Side-chain replacements in an antibody Fv against a (2Fe-2S) ferredoxin domain

The starting design is an antibody Fv modelled against a (2Fe-2S) ferredoxin domain-containing protein from Eubacteriales, possibly just one domain of it.

Target sequence: MEISVCVGSSCFLRGAPQVLEALQREIASHRLEQKVILKGSFCLNSCTRGVTVVLDQQVFTGVLPEAVPELFLSHVLAKLALQ

Starting design: VH: EVQLVQSGAEVKKPGASVKVSCKASGYTITDHDMYWVRQAPGQGLEWIGEIDPEDGETNFNEKFKSRATLTVDTSTSTAYLELSSLRSEDTAVYYCARGKTLDYWGQGTLVTVSS VL: DIQMTQSPSSLSASVGDRVTITCKASQNINKYLAWFQQKPGKAPKGLIYSAWLLMSGVPSRFSGSGSGTDFTLTISSLQPEDFATYYCQQFSSDSLTFGQGTKVEIK

All structures and binding effects here are computed predictions, not experimental findings. Binder residues are marked HC (heavy chain) or LC (light chain), and unmarked residues belong to the target. Numbering runs sequentially along each chain.

LC CDR-L2 lies along the target strand L38 to S41, forming backbone hydrogen bonds with G40 and reaching the helix residues L20 and Q24. LC Y32 and LC F91 meet F12, while the framework residue LC Y49 rests against V7. HC CDR-H3 contacts V7 and F42, and the backbone of HC G26 hydrogen-bonds to N45. Each round is built on and compared with the parent sequence, the best design up to that point.

Round 1. LC S50, in CDR-L2, has no steady target contact, and LC F91, in CDR-L3, lies against F12. What does LC S50L + LC F91M do? Prediction: The pair is computed to be favorable and becomes the parent sequence. LC L50 reaches F12 and P17, while LC M91 keeps the F12 contact. Covering more of this nonpolar patch is a likely reason, though neither replacement is tested alone.

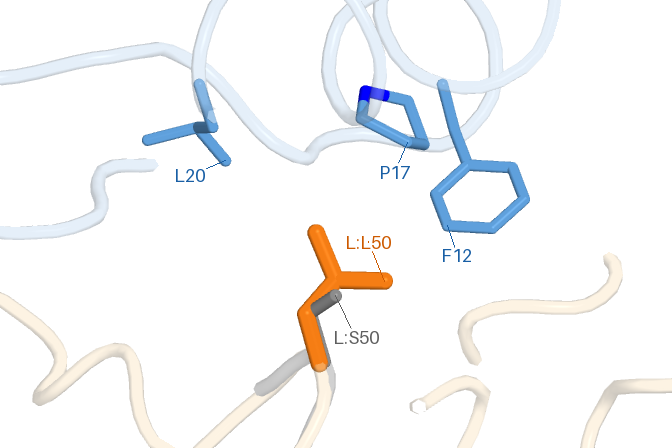
LC S50L is shown near F12, P17 and L20, with the old side chain gray, the new one orange and target residues blue. Each close-up shows one of several predicted models, with close polar atoms joined by dashes; only those that persist from model to model count as bonds in the text.

Round 2. LC K31, in CDR-L1, makes no lasting contact with the target at this stage. How does LC K31Q fare? Prediction: The replacement is predicted to be harmless but brings no gain, so lysine stays. Glutamine finds no steady partner either, which probably explains why removing the charge matters little here.

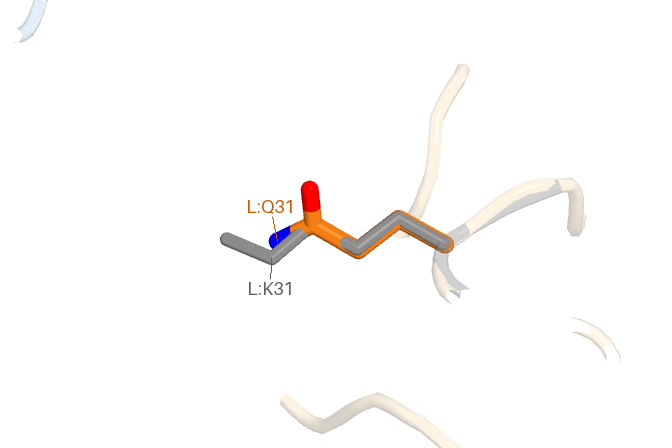
LC K31Q is shown, with no target residue close enough to draw.

Round 3. In CDR-H3, HC T101 and HC D103 both hydrogen-bond to the S9 backbone. The threonine also touches F12, and the aspartate G8 and F42. What follows from HC T101M + HC D103L? Prediction: This is computed to be strongly unfavorable and is dropped. The complex cannot be placed reliably, so new contacts are unknown. Nonpolar side chains plausibly leave the target backbone without its hydrogen-bond partners.

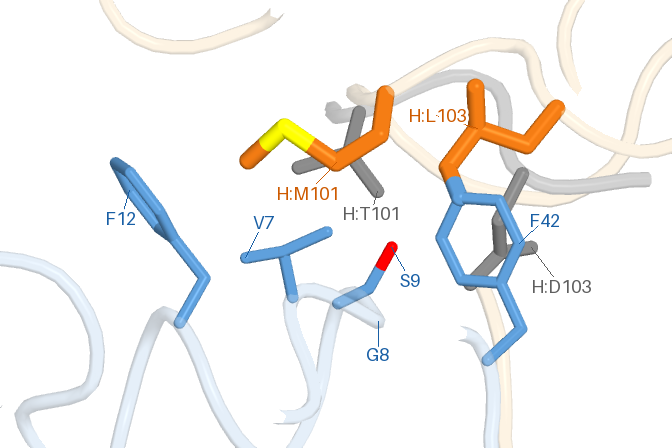
HC T101M + HC D103L is shown with V7, G8, S9, F12 and F42.

Round 4. In CDR-L2, LC W52 rests on Q24 and L38, and LC L54 bonds to G40 backbone to backbone. What is the effect of LC W52I + LC L54E? Prediction: The combination is predicted to be helpful and is carried forward. LC I52 only grazes L20 and Q24, while LC E54 keeps the backbone bond and adds a salt bridge to K39. LC L50 now reaches L20 too. Charge pairing or a closer fit without the bulky tryptophan could be responsible.

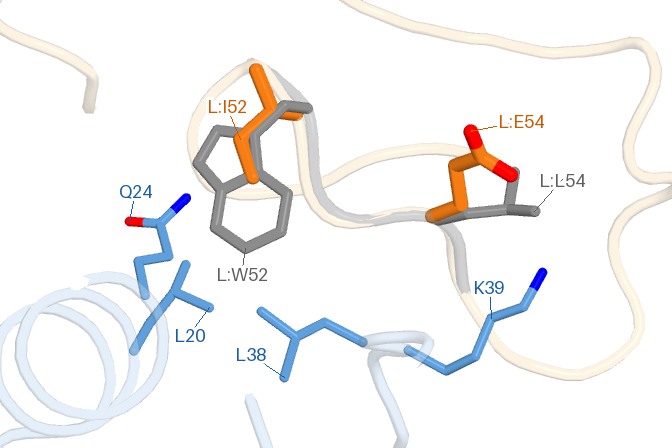
LC W52I + LC L54E is shown with L20, Q24, L38 and K39.

Round 5. HC R98, in CDR-H3, brushes S9, and LC L50 covers F12, P17 and L20. How does HC R98K + LC L50A compare? Prediction: It is computed to be unfavorable, and the parent sequence stands. HC K98 still brushes S9, but LC A50 retains only a faint touch on L20. Hydrogen bonds around S9 rearrange, and LC S56 loses one to G40. Uncovering the nonpolar patch is the likelier cost, though it is not isolated.

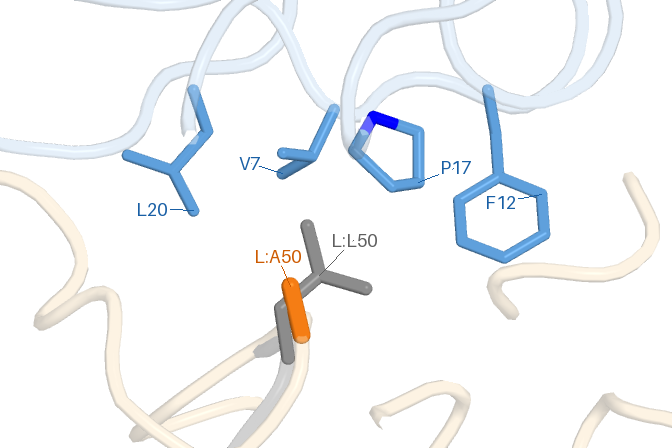
LC L50A is shown with V7, F12, P17 and L20.

Round 6. HC T101 hydrogen-bonds to the backbone of V7 and S9 and leans on F12. What happens with HC T101A? Prediction: Alanine is predicted to be harmful and is not kept. It makes only marginal contact with G8, and HC H32 loses its bond to S9. Threonine probably suits this spot by offering a hydroxyl to the backbone and a methyl group to the nonpolar surroundings.

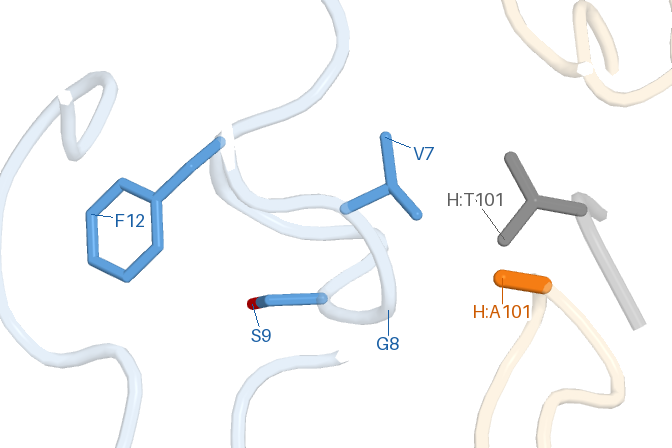
HC T101A is shown with V7, G8, S9 and F12.

Round 7. HC Y104, in CDR-H3, touches F42, and LC Y49 spans V7 and F42. What comes of HC Y104F + LC Y49S? Prediction: The result is computed to be highly unfavorable, so both tyrosines remain. HC F104 has no steady contact, LC S49 keeps only V7, and the LC E54 salt bridge disappears. New contacts, including a salt bridge from LC K31 to E21, do not compensate. Reduced cover over F42 may be the main loss.

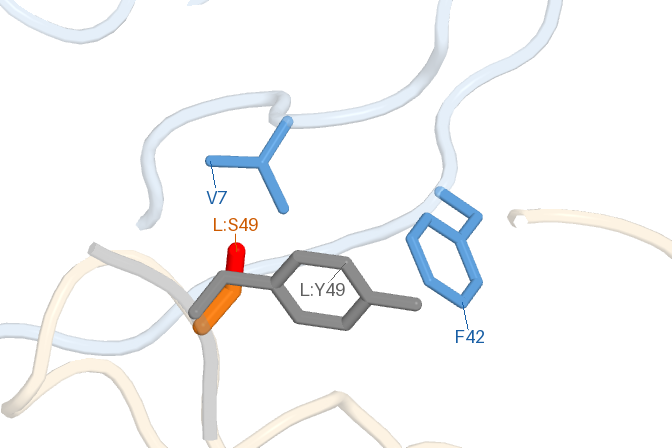
LC Y49S is shown with V7 and F42.

Round 8. LC L50 sits on F12, P17 and L20, while LC L53 fits against L20, L38, K39 and G40. What does LC L50T + LC L53F do? Prediction: The pair is predicted to be very harmful and is discarded. No dependable binding arrangement emerges, so contacts cannot explain the result. A shorter, more polar side chain and a bulkier ring could each disturb the fit around L20.

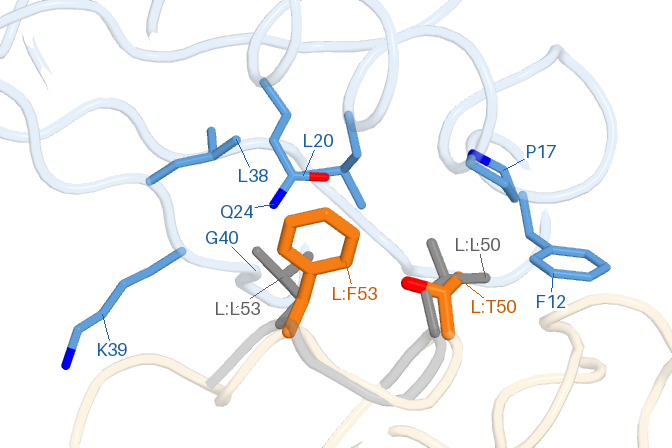
LC L50T + LC L53F is shown with F12, P17, L20, Q24, L38, K39 and G40.

Round 9. HC G26, in CDR-H1, has no steady contact in the parent sequence, and LC Y49 lies on V7 and F42. How does HC G26T + LC Y49E fare? Prediction: It is computed to be strongly unfavorable and is set aside. HC T26 skims N45, LC E49 still meets V7 and F42, and LC K31 gains P17 and E21. The contacts alone do not explain the decline. A charge on a nonpolar surface may be costly, as may losing glycine's flexibility.

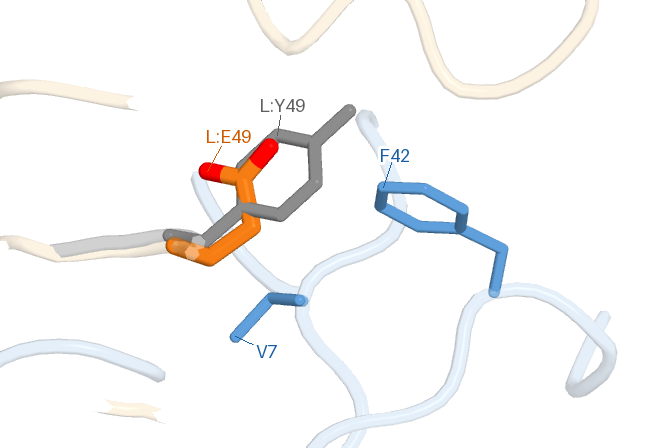
LC Y49E is shown with V7 and F42.

Round 10. HC T101 bonds to the V7 and S9 backbone beside F12, and LC Y49 covers V7 and F42. What is expected of HC T101Q + LC Y49M? Prediction: A very harmful effect is predicted, and neither replacement survives. Both new residues keep the same partners, although HC Q101 bonds to S9 itself rather than its backbone, and HC D103 loses G8. These small shifts hardly explain the outcome. Flexible side chains may fit less well than a compact threonine and a flat ring.

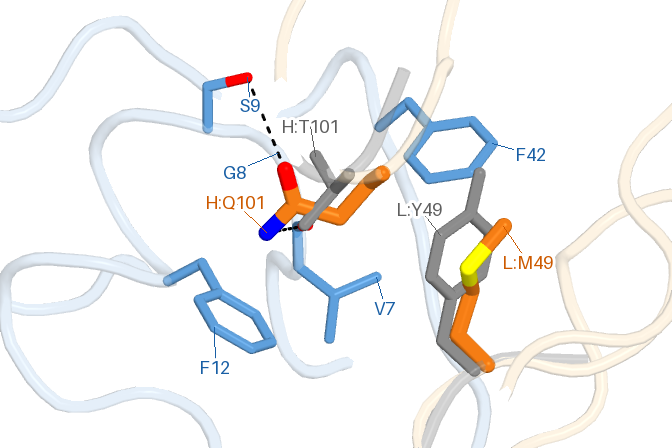
HC T101Q + LC Y49M is shown with V7, G8, S9, F12 and F42.

Round 11. HC G26 lacks a steady partner, while LC Y32, in CDR-L1, rests against F12 and P17. What follows from HC G26Q + LC Y32A? Prediction: The change is computed to be unfavorable and is not adopted. HC Q26 just reaches N45, and LC A32 has no lasting contact. Aromatic rings stack well on phenylalanine and proline, so losing the tyrosine is the more likely cause.

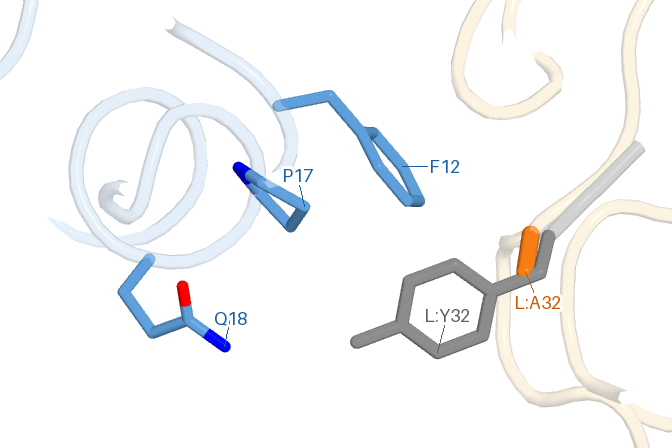
LC Y32A is shown with F12, P17 and Q18.

Round 12. HC D103 touches G8 and F42 and hydrogen-bonds to S9, including its backbone. What does HC D103E do? Prediction: Glutamate is predicted to be helpful and joins the parent sequence. It preserves those interactions and also nestles against S9. Elsewhere, HC H32 gains a bond to S10, and LC K31 settles on P17 and bonds to its backbone. The extra methylene probably lets the same acidic group sit more comfortably.

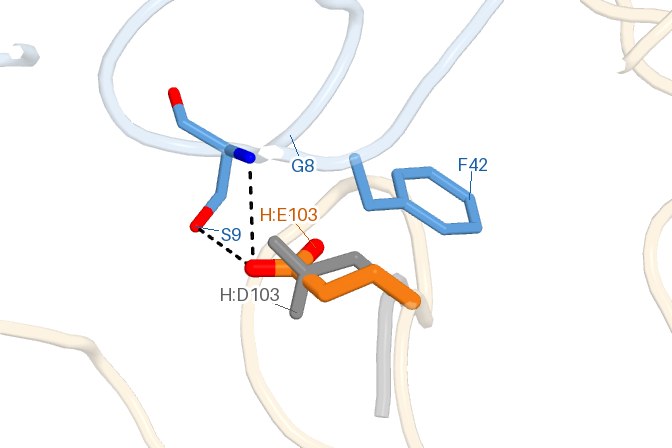
HC D103E is shown with G8, S9 and F42.

Round 13. HC Y104 now only grazes F42 and L44, and LC E54 pairs with K39 while bonding to the G40 backbone. How does HC Y104R + LC E54M compare? Prediction: The pair is computed to be about neutral, leaving the parent sequence unchanged. HC R104 grazes the same residues, and LC M54 keeps the backbone bond without the salt bridge. Unless the two effects cancel, that salt bridge seems dispensable.

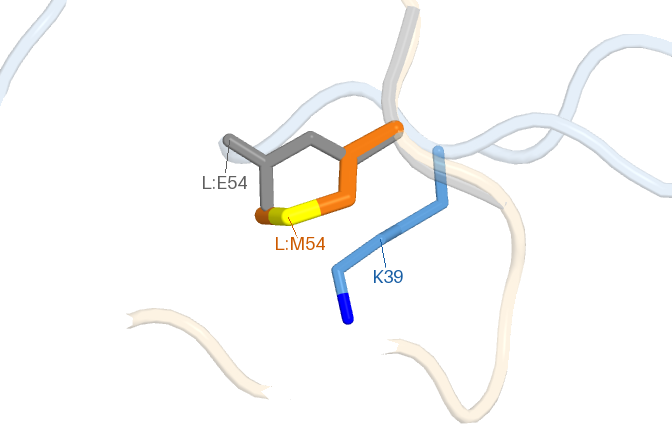
LC E54M is shown with K39.

Round 14. LC L50 lies across F12, P17 and L20. What is the effect of LC L50Q? Prediction: This replacement is predicted to be harmful, so leucine stays. Glutamine touches the same residues, but LC K31 loses P17 and HC E103 fits less closely against S9. A polar amide is probably a poorer match for this hydrophobic patch, even when it reaches it.

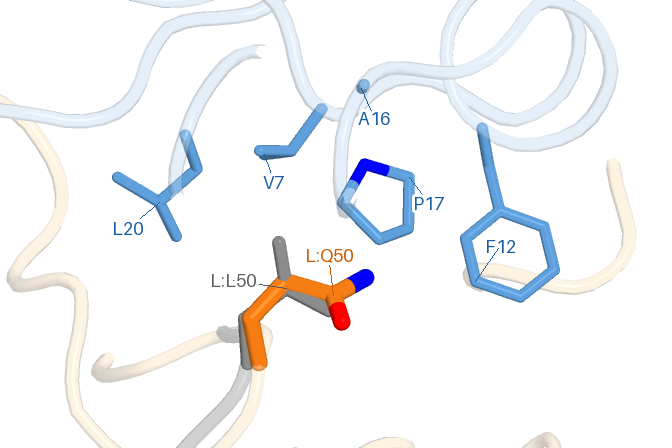
LC L50Q is shown with V7, F12, A16, P17 and L20.

Round 15. LC Y49 covers V7 and F42, next to LC L50 on F12, P17 and L20. What happens with LC Y49A + LC L50Q? Prediction: Together they are computed to be highly unfavorable and are rejected. LC A49 loses F42, LC Q50 loses F12, and hydrogen bonds to V7, S10 and P17 vanish. The decline exceeds that of LC L50Q alone, suggesting that the tyrosine ring supports the surrounding interface.

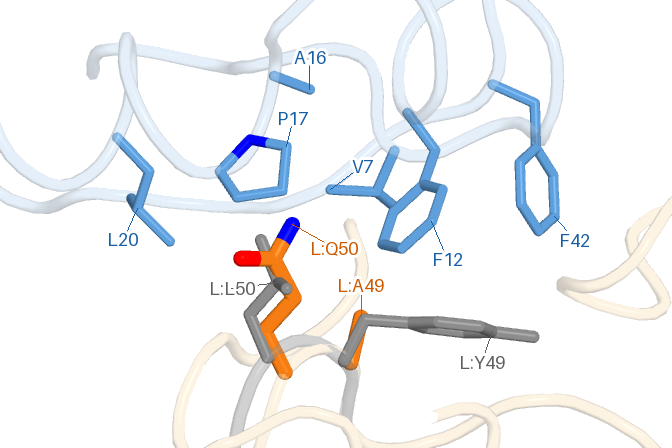
LC Y49A + LC L50Q is shown with V7, F12, A16, P17, L20 and F42.

Round 16. LC L53 contacts L20, L38, K39 and G40, and LC E54 forms a salt bridge with K39. What comes of LC L53V + LC E54R? Prediction: The combination is predicted to be severely harmful and goes no further. LC V53 reaches only L20 and K39, LC R54 keeps just the backbone bond, and contacts with S9 thin out. Valine may be too short, and arginine may repel K39.

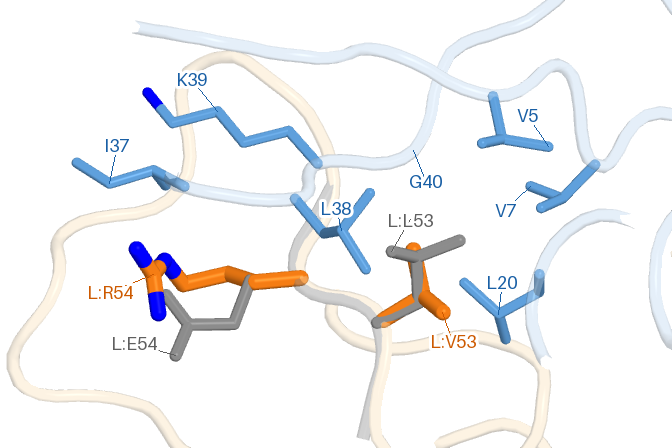
LC L53V + LC E54R is shown with V5, V7, L20, L38, K39 and G40.

Round 17. LC K31 now lies against P17 and E21, bonding to the P17 backbone and forming a salt bridge with E21. LC L53 sits between L20 and the L38 to G40 strand. How does LC K31G + LC L53Q fare? Prediction: The outcome is computed to be strongly unfavorable, and both are dropped. LC G31 has no steady contact. LC Q53 keeps L20 and K39 and bonds to the L38 backbone but loses G40, while HC bonds to V7 and S9 are lost. Either the missing lysine or polarity in a hydrophobic site could be responsible.

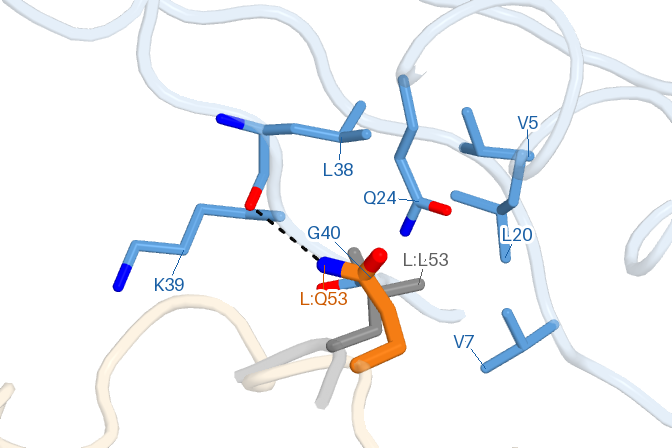
LC L53Q is shown with V5, V7, L20, Q24, L38, K39 and G40.

Round 18. LC L53 touches L20, L38, K39 and G40. What does LC L53F do by itself? Prediction: Phenylalanine is predicted to be very harmful and is not retained. It contacts L20, Q24 and L38, giving up K39 and G40. LC K31 also loses P17, and LC Y32 its bond to Q18. The ring is probably the wrong size and shape for this site, despite being hydrophobic.

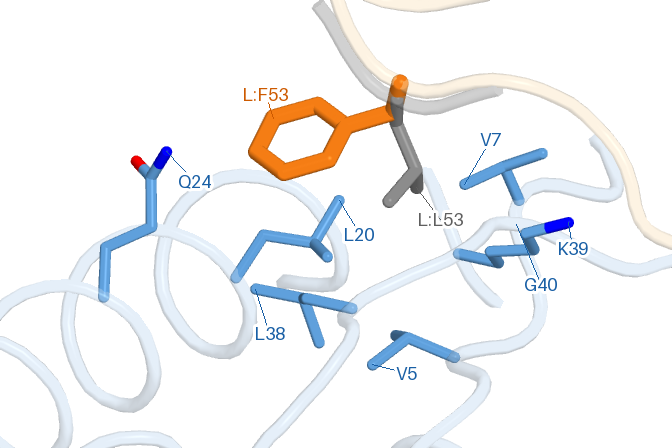
LC L53F is shown with V5, V7, L20, Q24, L38, K39 and G40.

The best design overall comes from round 12 and carries HC D103E + LC S50L + LC W52I + LC L54E + LC F91M. It is computed to be far more favorable than the start, with a confidently modelled interface.

Final design: VH: EVQLVQSGAEVKKPGASVKVSCKASGYTITDHDMYWVRQAPGQGLEWIGEIDPEDGETNFNEKFKSRATLTVDTSTSTAYLELSSLRSEDTAVYYCARGKTLEYWGQGTLVTVSS VL: DIQMTQSPSSLSASVGDRVTITCKASQNINKYLAWFQQKPGKAPKGLIYLAILEMSGVPSRFSGSGSGTDFTLTISSLQPEDFATYYCQQMSSDSLTFGQGTKVEIK

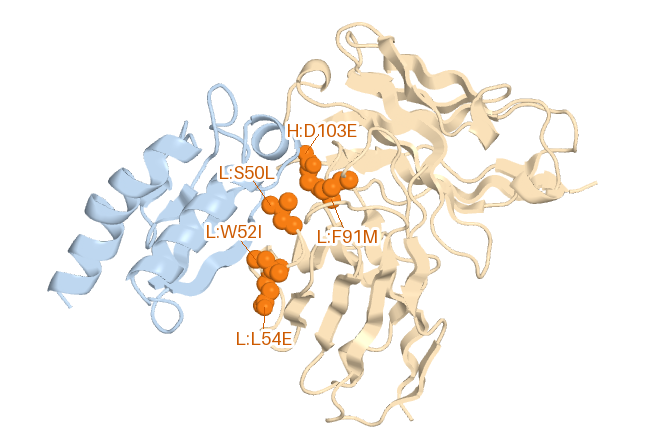
The whole final complex is shown with the target pale blue, the binder pale orange and side chains that differ from the start as orange spheres.

The predictions favor well-fitted hydrophobic cover on this target. That means leucine at LC 53 between the helix and the strand, leucine at LC 50 over F12, P17 and L20, and tyrosine at LC 49 over V7 and F42. LC Y32 and LC M91 add cover on F12, and LC M55 lies along V7 and G40 to F42.

Around V7 to S10, they favor hydrogen-bonding side chains: threonine at HC 101 and glutamate over aspartate at HC 103, supported by HC H32. LC 54 and LC 56 hold G40 through their backbones, and LC K31 pairs with E21. HC 104 and the LC 54 side chain appear more tolerant, though arginine facing K39 is suspect.

The predictions argue against shrinking LC 32, LC 49, LC 50 or HC 101, putting polar groups on the hydrophobic patches, stripping polar groups from CDR-H3, or changing the size of LC 53. Several of these cautions rest on paired replacements, and the most direct evidence concerns LC 50, LC 53, HC 101 and HC 103.